# Reading a nanobody interface on a NIPSNAP family protein, one mutant at a time

The surface this binder covers is crowded with charge. Glutamates, an arginine and a tyrosine line a helix; nearby, acidic residues and a lysine lead into a strand with an exposed backbone edge. The target is a NIPSNAP family containing protein from Actinomycetota, and the sequence shown may be one domain of it. The binder is a nanobody, a single antibody domain that grips mainly through its three CDR loops. Every structure and every outcome below is computed by a model, not measured in an experiment.

Target sequence: MIWQLRTYTIKPGEMDGFLDLWRNWVVPARERLGFEIRGGWFDEQDGTFIWLVGHAAPDGWEAIERHYYEEGGRENFPRDPKDFLAQIETRLLSEA

Starting nanobody sequence: EVQLVESGGGLVQPGGSLRLSCAASGFTVSNYAIAWFRQAPGKEREGVSGISTRRGKTYYADSVKGRFTISSDNAKNTVYLQMNSLRPEDTAVYYCARDYDYDLRELRSGLFPYWGKGTLVTVSS

Here is the predicted structure of the unmutated complex.
């Protein structure tokens, strides 16, 4: 199981809309492709959103992440997730 | 492991040319958006040029249009930035970056999750 920590800076005033998109569109799209979501946390004061997404990744993380961007149906989302974001940081992790 | 390694930087006189290379490993460049950013001392990192083979698109900042050309060599898994008619204001550390999203509508550095370490370009007499 490979995990990715995703840390976002959300644009001012966009957190509520982002959380709605994440809960109703991003999470289901990830889960449909076998990803596991292990939480989502935010701090309204500085606009930070943090979440963990994992996958068995039988052919490695790059293959399954690319598959998500190609086949996850992101074009059908009501808004592009990137339109909410000022910054993205990601970090791959191994489970202890 | 995803890696981006920039090379080709150096010292060049105004009006000269350089070609920067972004050699990629751990992924196929034609399946991603690849972009060049630059950062001059004391300034914010700014988008220079990007290429998305999947979208059939290239992007150039207004300050470099007509002087810089982005291209890819998919057999070598490398993206190039040909920089002609160089000016002192082009002096910066140049970075190669990758994003999964194929849309090059805008090059914002905060949205690219993967970065190389940079190569220095100095344009000076």
């Amino acid at each position: 199981m490979i995990w990715q920590l995703r840390t976002y800076t959300i644009k001012p005033g966009e957190m509520d809309g982002f959380l709605d998109l994440w809960r109703n569109w991003v999470v289901p799209a990830r889960e449909r492709l076998g990803f596991e979501i292990r939480g989502g946390w935010f701090d309204e004061q500085d606009g930070t959103f943090i979440w963990l997404v994992g996958h068995a990744a039988p052919d490695g993380w790059e293959a399954i992440e690319r598959h998500y961007y190609e086949e996850g149906g992101r074009e059908n989302f009501p808004r592009d997730p990137k339109d909410f974001l000022a910054q993205i940081e990601t970090r791959l992790l191994s489970e202890a | 492991e995803v890696q981006l390694v920039e090379s080709g930087g150096g010292l060049v006189q105004p009006g000269g040319s350089l070609r920067l290379s972004c050699a990629a490993s751990g992924f196929t460049v034609s399946n991603y958006a690849i972009a060049w950013f630059r950062q001059a001392p004391g300034k914010e990192r700014e988008g220079v040029s990007g290429i998305s083979t999947r979208r059939g698109k290239t992007y150039y900042a207004d300050s470099v249009k007509g002087r810089f050309t982005i291209s890819s060599d998919n057999a070598k898994n490398t993206v190039y930035l040909q920089m002609n008619s160089l000016r002192p204001e082009d002096t910066a550390v140049y970075y190669c970056a990758r994003d999964y999203d194929y849309d090059l509508r805008e090059l914002r550095s905060g949205l690219f999750p993967y970065w190389g370490k940079g190569t220095l370009v100095t344009v000076s007499s």

Residue numbers run sequentially along each chain as shown, so they don't follow an antibody numbering scheme. In the starting model, CDR3 does most of the work. Binder Tyr100 hydrogen-bonds to target Glu62 and packs on Glu65, Arg66 and Tyr69. Binder Arg98 pairs with Glu62, Arg105 with Asp80 and Asp83, and Asp99 and Asp101 with Lys82. Gly110 makes a backbone-to-backbone hydrogen bond with target Ile88. CDR1 and CDR2 add contacts to Glu62, Arg66 and Glu70. Each mutant is compared with the working design, the best version so far.

1. Q: What happens when F27H in CDR1 and Y102K in CDR3 are made together?
A: Predicted binding is unchanged, so the working design stays as it is. Phe27 has no steady target contact, and His27 only grazes target Arg66. Tyr102 touches Glu70 lightly, and Lys102 does little more at Tyr69 and Glu70. With so little contact before or after, a small effect seems reasonable.

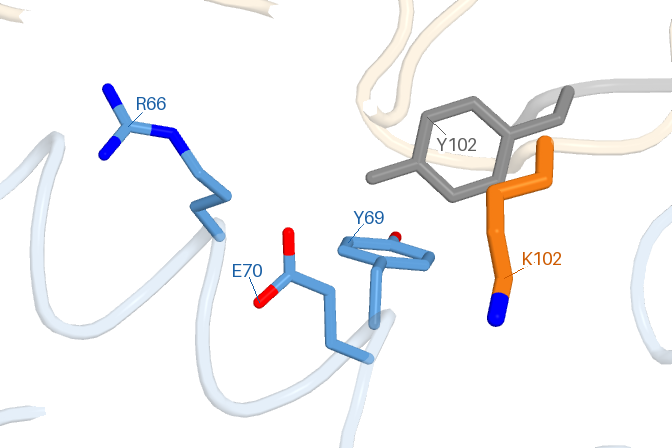
Y102K in close-up, with the old side chain in gray, the new one in orange and target residues Arg66, Tyr69 and Glu70 in blue. Dashes in these pictures mark polar contacts in a single prediction; the discussion ignores those that don't recur across predictions.

2. Q: How does the nanobody respond to R98K and R105P, both in CDR3?
A: This mutant ranks lower in the predictions, and neither swap is kept. Arg98 forms a salt bridge with target Glu62, and Arg105 with Asp80 and Asp83. The mutant's placement is too uncertain to read new contacts. Proline carries no charge to offer those two aspartates, which may contribute, but the pair can't be separated.

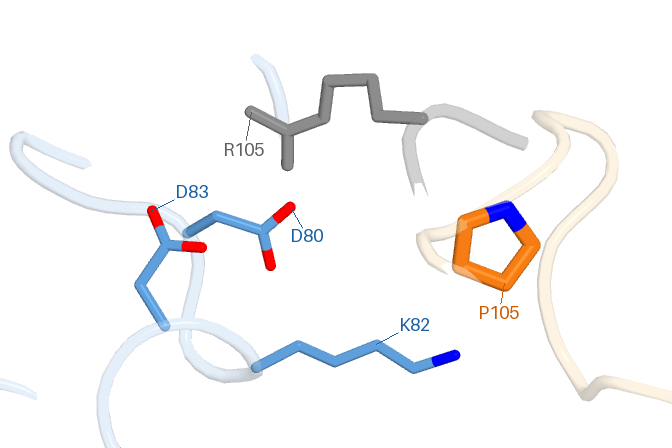
R105P laid onto the earlier design's pose, with target residues Asp80, Lys82 and Asp83.

3. Q: What do N31G in CDR1 and Y114K at the end of CDR3 do as a pair?
A: Predicted binding is improved, and both swaps join the working design. The contacts don't explain why. Asn31 packs on target Arg66, while Gly31 merely brushes it. Tyr114 lightly touches Gln4, Glu62 and Thr90, and Lys114 has no steady contact. Either swap could be responsible.

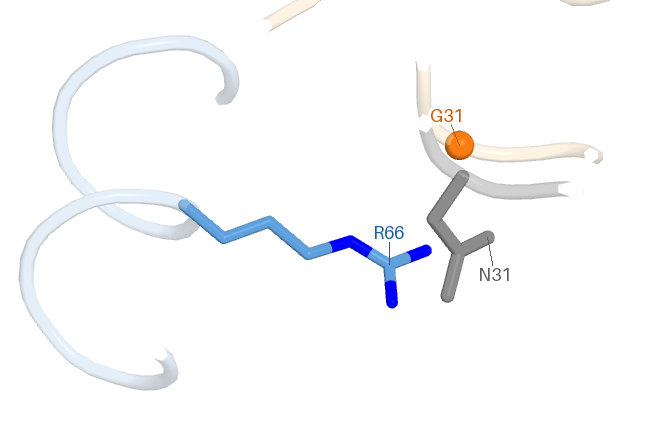
N31G in close-up, beside target residue Arg66.

4. Q: Does R108K, a swap between two positively charged residues in CDR3, shift the ranking?
A: It is predicted to be harmless, with no real change, and Arg108 stays. The arginine side chain hydrogen-bonds to the backbone of target Lys82 and Leu85; the lysine loses both bonds. Each sits near Lys11, which has the same charge. Those hydrogen bonds probably matter little to the prediction.

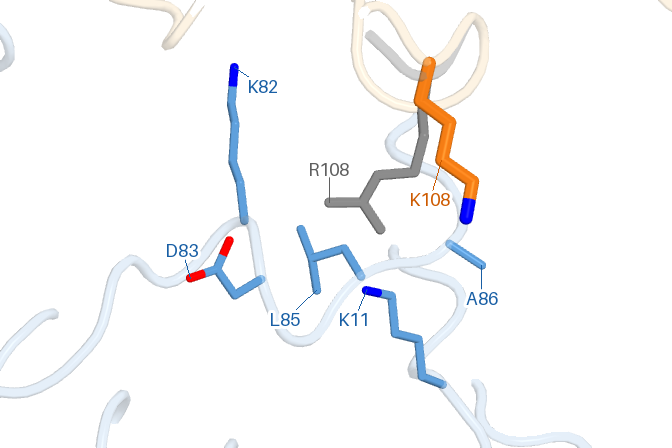
R108K in close-up, with target residues Lys11, Lys82, Asp83, Leu85 and Ala86.

5. Q: What does G110I do, giving a CDR3 glycine a branched side chain?
A: The swap is predicted to weaken binding, so Gly110 is retained. The glycine shares a backbone-to-backbone hydrogen bond with target Ile88. The isoleucine model is not settled enough to say what replaces it. The likely problem is bulk where the working design has no side chain at all.

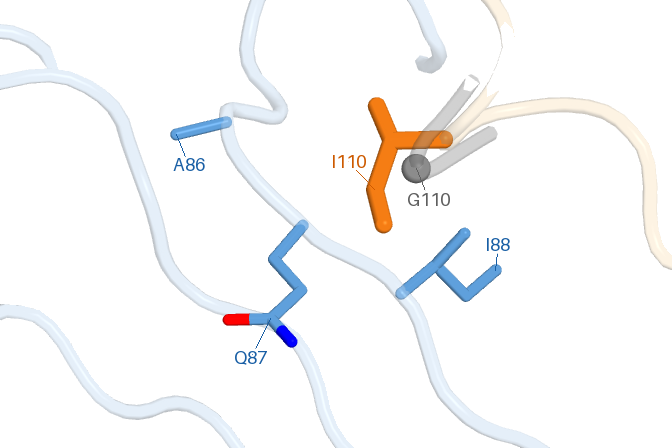
G110I in close-up, with target residues Ala86, Gln87 and Ile88.

6. Q: At the centre of CDR3, how does Y100L fare?
A: Predicted affinity is lower, and the working design keeps its tyrosine. Tyr100 hydrogen-bonds to target Glu62 and packs on Glu65, Arg66 and Tyr69. No reliable set of contacts emerges for Leu100. Leucine offers neither an aromatic ring nor a polar group, which may be why it does poorly here.

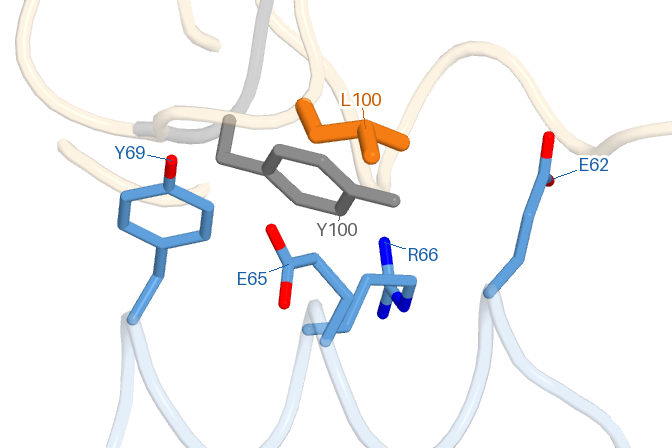
Y100L in close-up, with target residues Glu62, Glu65, Arg66 and Tyr69.

7. Q: And Y102L, two positions further along the same loop?
A: This one leaves the predicted ranking where it was, and Tyr102 stays. The tyrosine only skims target Asp80 and Lys82, and the leucine makes no steady contact. Elsewhere, binder Arg54 gains a salt bridge with Glu70 while Leu111 stops packing on Gln87. A side chain with so little contact probably has little to lose.

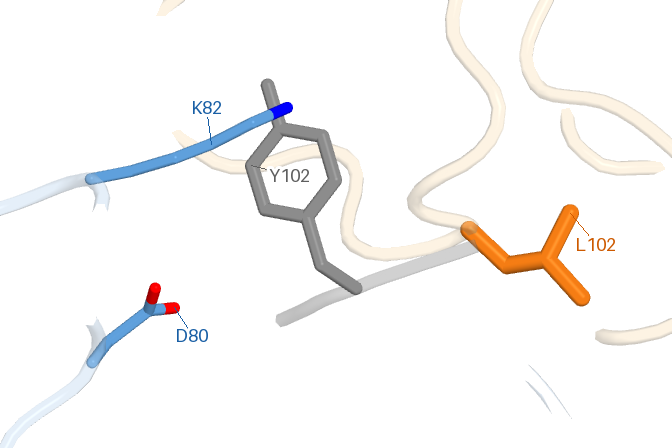
Y102L in close-up, with target residues Asp80 and Lys82.

8. Q: What comes of pairing G31E in CDR1 with R108Q in CDR3?
A: Predicted binding is unchanged, and neither swap is adopted. Glu31 packs on target Arg66 and forms a salt bridge with it, where Gly31 barely reached. Gln108 gives up the hydrogen bonds to the backbone of Lys82 and Leu85, keeping only light touches nearby. A gain and a loss may cancel, though the pair can't prove it.

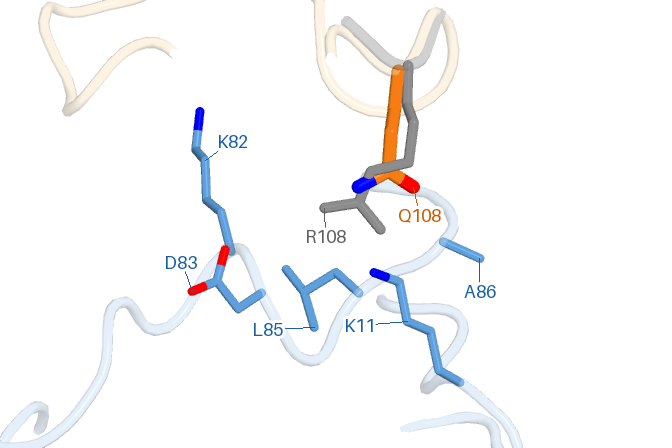
R108Q in close-up, with target residues Lys11, Lys82, Asp83, Leu85 and Ala86.

9. Q: What if position 100 becomes positively charged, through Y100K?
A: The swap is predicted to be strongly harmful, and the working design doesn't take it. The tyrosine's hydrogen bond to target Glu62 and its packing on Glu65, Arg66 and Tyr69 have no dependable replacement in the model. Lysine might be expected to suit the two glutamates, but its charge may clash with that of Arg66.

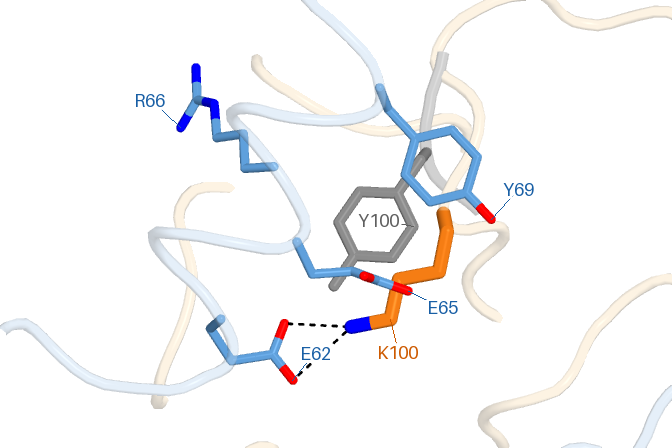
Y100K in close-up, with target residues Glu62, Glu65, Arg66 and Tyr69.

10. Q: How do Y32H in CDR1 and Y100W in CDR3 behave together?
A: The mutant ranks level with the working design, which is left unaltered. Tyr32 hydrogen-bonds to target Glu62 and packs on Arg66; His32 holds neither contact steadily. Trp100 loses the hydrogen bond to Glu62 but packs on it, and still packs on Glu65, Arg66 and Tyr69. Keeping a large aromatic ring at position 100 may help offset the losses.

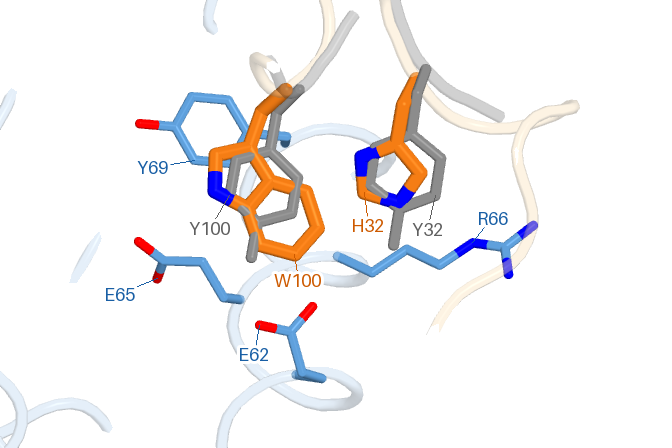
Y100W and Y32H in close-up, with target residues Glu62, Glu65, Arg66 and Tyr69.

11. Q: What does Y100F reveal by removing only the tyrosine's hydroxyl group?
A: No meaningful change in predicted binding, so Tyr100 remains. Phe100 loses the hydrogen bond to target Glu62 but still packs on Glu65, Arg66 and Tyr69. The retained aromatic packing seems to be enough to hold the ranking without that bond.

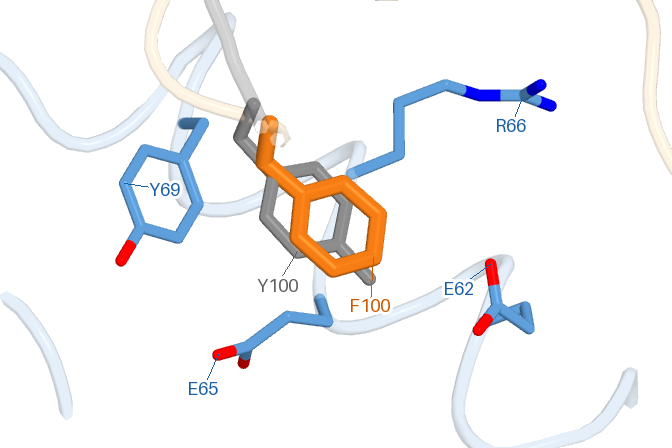
Y100F in close-up, with target residues Glu62, Glu65, Arg66 and Tyr69.

12. Q: Back at the CDR3 glycine, what does G110V do?
A: Predicted binding is reduced, and the glycine stays in place. Val110 packs on target Gln87, but the backbone-to-backbone hydrogen bond with Ile88 is gone. The extra packing doesn't make up for it in the prediction, and the added side chain is again the likely culprit.

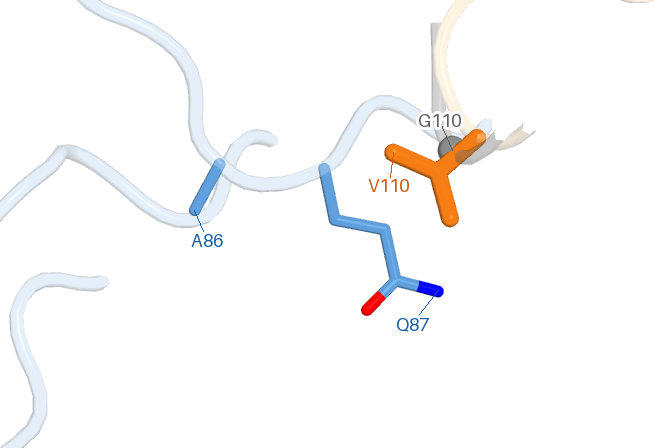
G110V in close-up, with target residues Ala86 and Gln87.

13. Q: What is the combined effect of Y100R and L111Y in CDR3?
A: The pair ranks far lower, and both swaps are dropped. Tyr100 has its contacts with target Glu62, Glu65, Arg66 and Tyr69, while Leu111 packs on Leu85, Gln87 and Ile88. Neither new residue has a trustworthy position in the model. A positive charge near Arg66 is a plausible problem, but L111Y may share the blame.

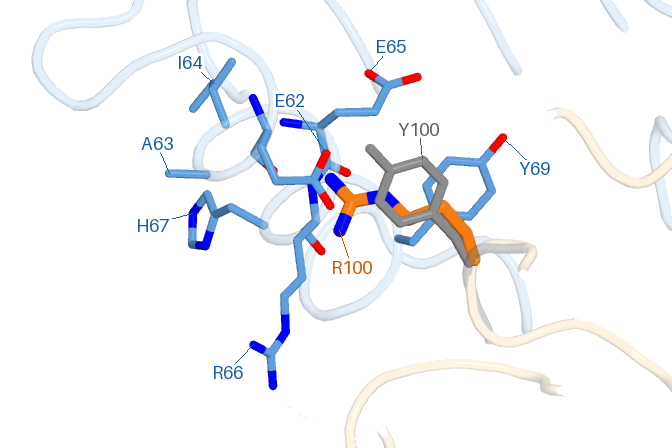
Y100R laid onto the earlier design's pose, with target residues Glu62, Ala63, Ile64, Glu65, Arg66, His67 and Tyr69.

14. Q: How do G31I in CDR1 and G110E in CDR3 rank as a pair?
A: Together they are predicted to weaken binding, and the working design keeps both glycines. Gly31 only grazes target Arg66; Gly110 holds the backbone bond to Ile88. The model is unsure where the new side chains go. Bulk at position 110 may be to blame, though G31I can't be cleared.

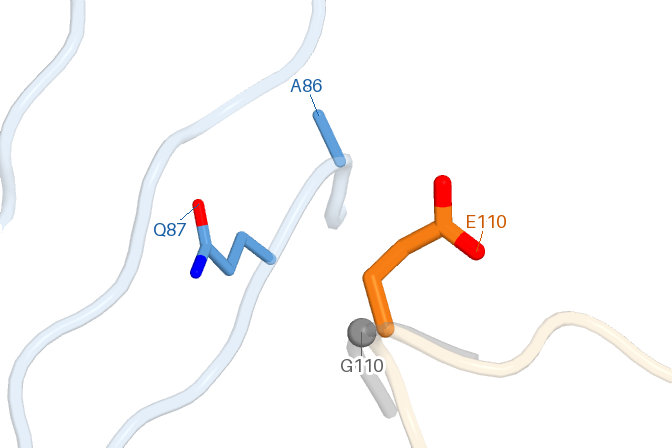
G110E in close-up, with target residues Ala86 and Gln87.

15. Q: What if position 100 takes a negative charge instead, through Y100D?
A: Predicted affinity is higher, and Asp100 enters the working design. The local contacts alone don't account for it: the hydrogen bond to target Glu62 goes, packing shrinks to Tyr69, and the like charge of Glu65 is close. Elsewhere, binder Tyr102 now packs on Tyr69 and Glu70, and Arg54 forms a salt bridge with Glu70. These shifts may compensate.

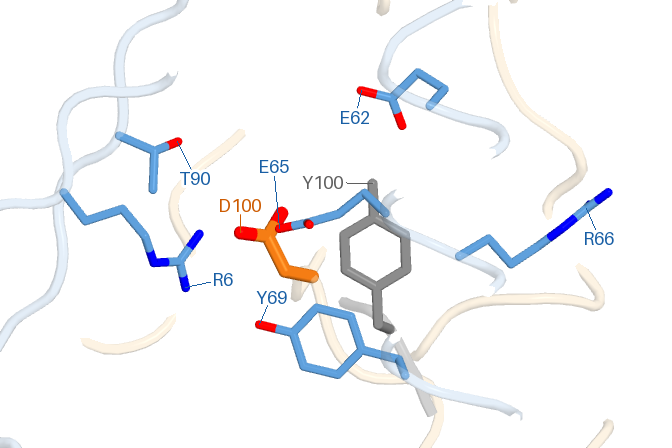
Y100D in close-up, with target residues Arg6, Glu62, Glu65, Arg66, Tyr69 and Thr90.

16. Q: Can CDR3 take G110L together with P113Q?
A: The mutant ranks lower, so Gly110 and Pro113 both stay. Leu110 packs on target Gln87 and even keeps the backbone-to-backbone hydrogen bond with Ile88. Gln113 touches Ile88 and Thr90 as faintly as the proline did. Side-chain bulk at position 110 could explain the drop, although P113Q comes with it.

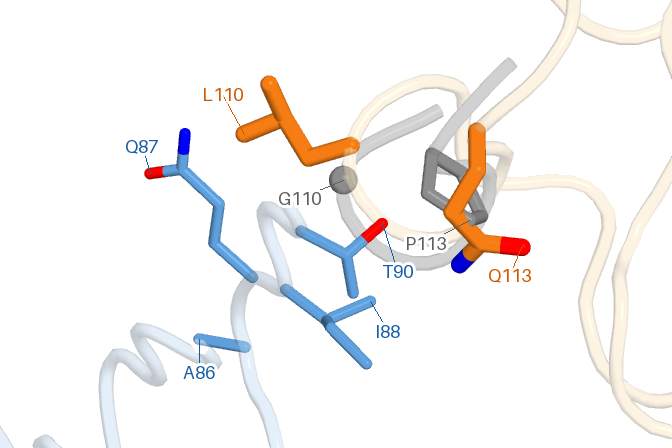
G110L and P113Q in close-up, with target residues Ala86, Gln87, Ile88 and Thr90.

17. Q: What does G31N do, now that Asp100 is in place?
A: It is predicted to strengthen binding, and asparagine returns to CDR1 in the working design. Asn31 hydrogen-bonds to target Arg66, which Gly31 only brushed; a polar side chain able to make that bond is a likely reason. The gain comes despite losses elsewhere, including binder Arg98's salt bridge with Glu62.

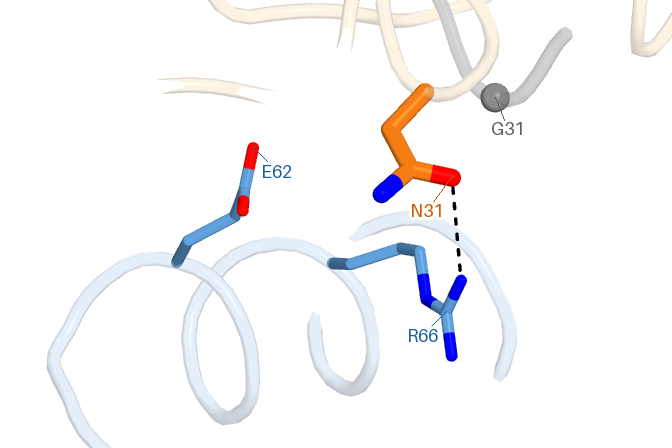
G31N in close-up, with target residues Glu62 and Arg66.

18. Q: Where do R54K in CDR2 and D100T in CDR3 lead?
A: Predicted binding is improved, and both swaps are carried forward. Arg54 has a salt bridge with target Glu70 but sits near the like charge of Arg66; Lys54 has no steady contact. Asp100 pairs with Arg6 and hydrogen-bonds to Thr90, yet lies near Glu65. Thr100 hydrogen-bonds to Tyr69 instead. Easing like-charge repulsion may help, but the two swaps can't be credited separately.

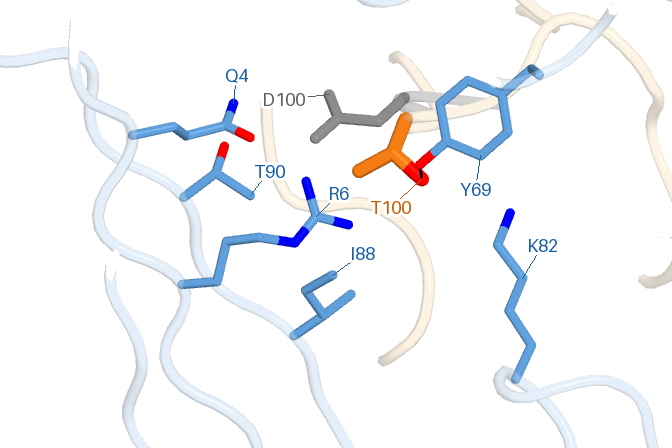
D100T in close-up, with target residues Gln4, Arg6, Tyr69, Lys82, Ile88 and Thr90.

That last mutant is the overall best, and it ranks far better than the start in the predictions. It differs from the starting nanobody by R54K, Y100T and Y114K, since position 31 has returned to asparagine. The model has moderate confidence in its interface.

Final nanobody sequence: EVQLVESGGGLVQPGGSLRLSCAASGFTVSNYAIAWFRQAPGKEREGVSGISTKRGKTYYADSVKGRFTISSDNAKNTVYLQMNSLRPEDTAVYYCARDTDYDLRELRSGLFPKWGKGTLVTVSS

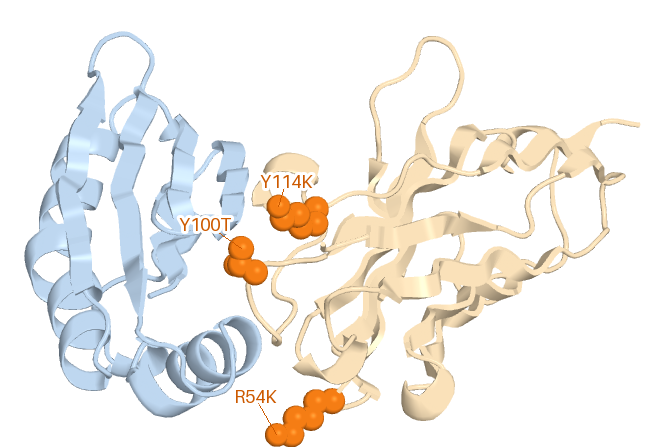
The whole final complex, with the target in pale blue, the binder in pale orange and the side chains that differ from the start as orange spheres.

What does this target want from a binder? The predictions favor a CDR3 that follows the target's strand closely. Binder position 110 should stay glycine: valine and isoleucine each rank lower alone, and leucine and glutamate do so in pairs. Keeping the bond to Ile88, or adding packing on Gln87, doesn't rescue a larger side chain.

Position 100, facing Glu62, Glu65, Arg66 and Tyr69, is the most sensitive to side-chain character. Aromatic residues hold their ground there, aspartate ranks higher, and threonine higher still, though only alongside R54K. Leucine is disfavored. Positive charge is the thing to avoid: lysine ranks far lower alone, and arginine does so with L111Y.

In CDR1, position 31 favors a polar side chain that can reach Arg66. Asparagine beats glycine once Asp100 is present, but the earlier gain with N31G and Y114K shows that context matters, or that Lys114 carried that gain. In the final model, the Lys114 side chain hydrogen-bonds to the backbone of Thr90.

Arg105 is worth keeping opposite Asp80, with some doubt, because its only test also changed Arg98. Positions 102 and 108 look more forgiving, and suit changes made for other reasons. The broader lesson is to match charge carefully on this mixed surface, keep the strand-facing glycine free of bulk, and test paired swaps singly before crediting either one.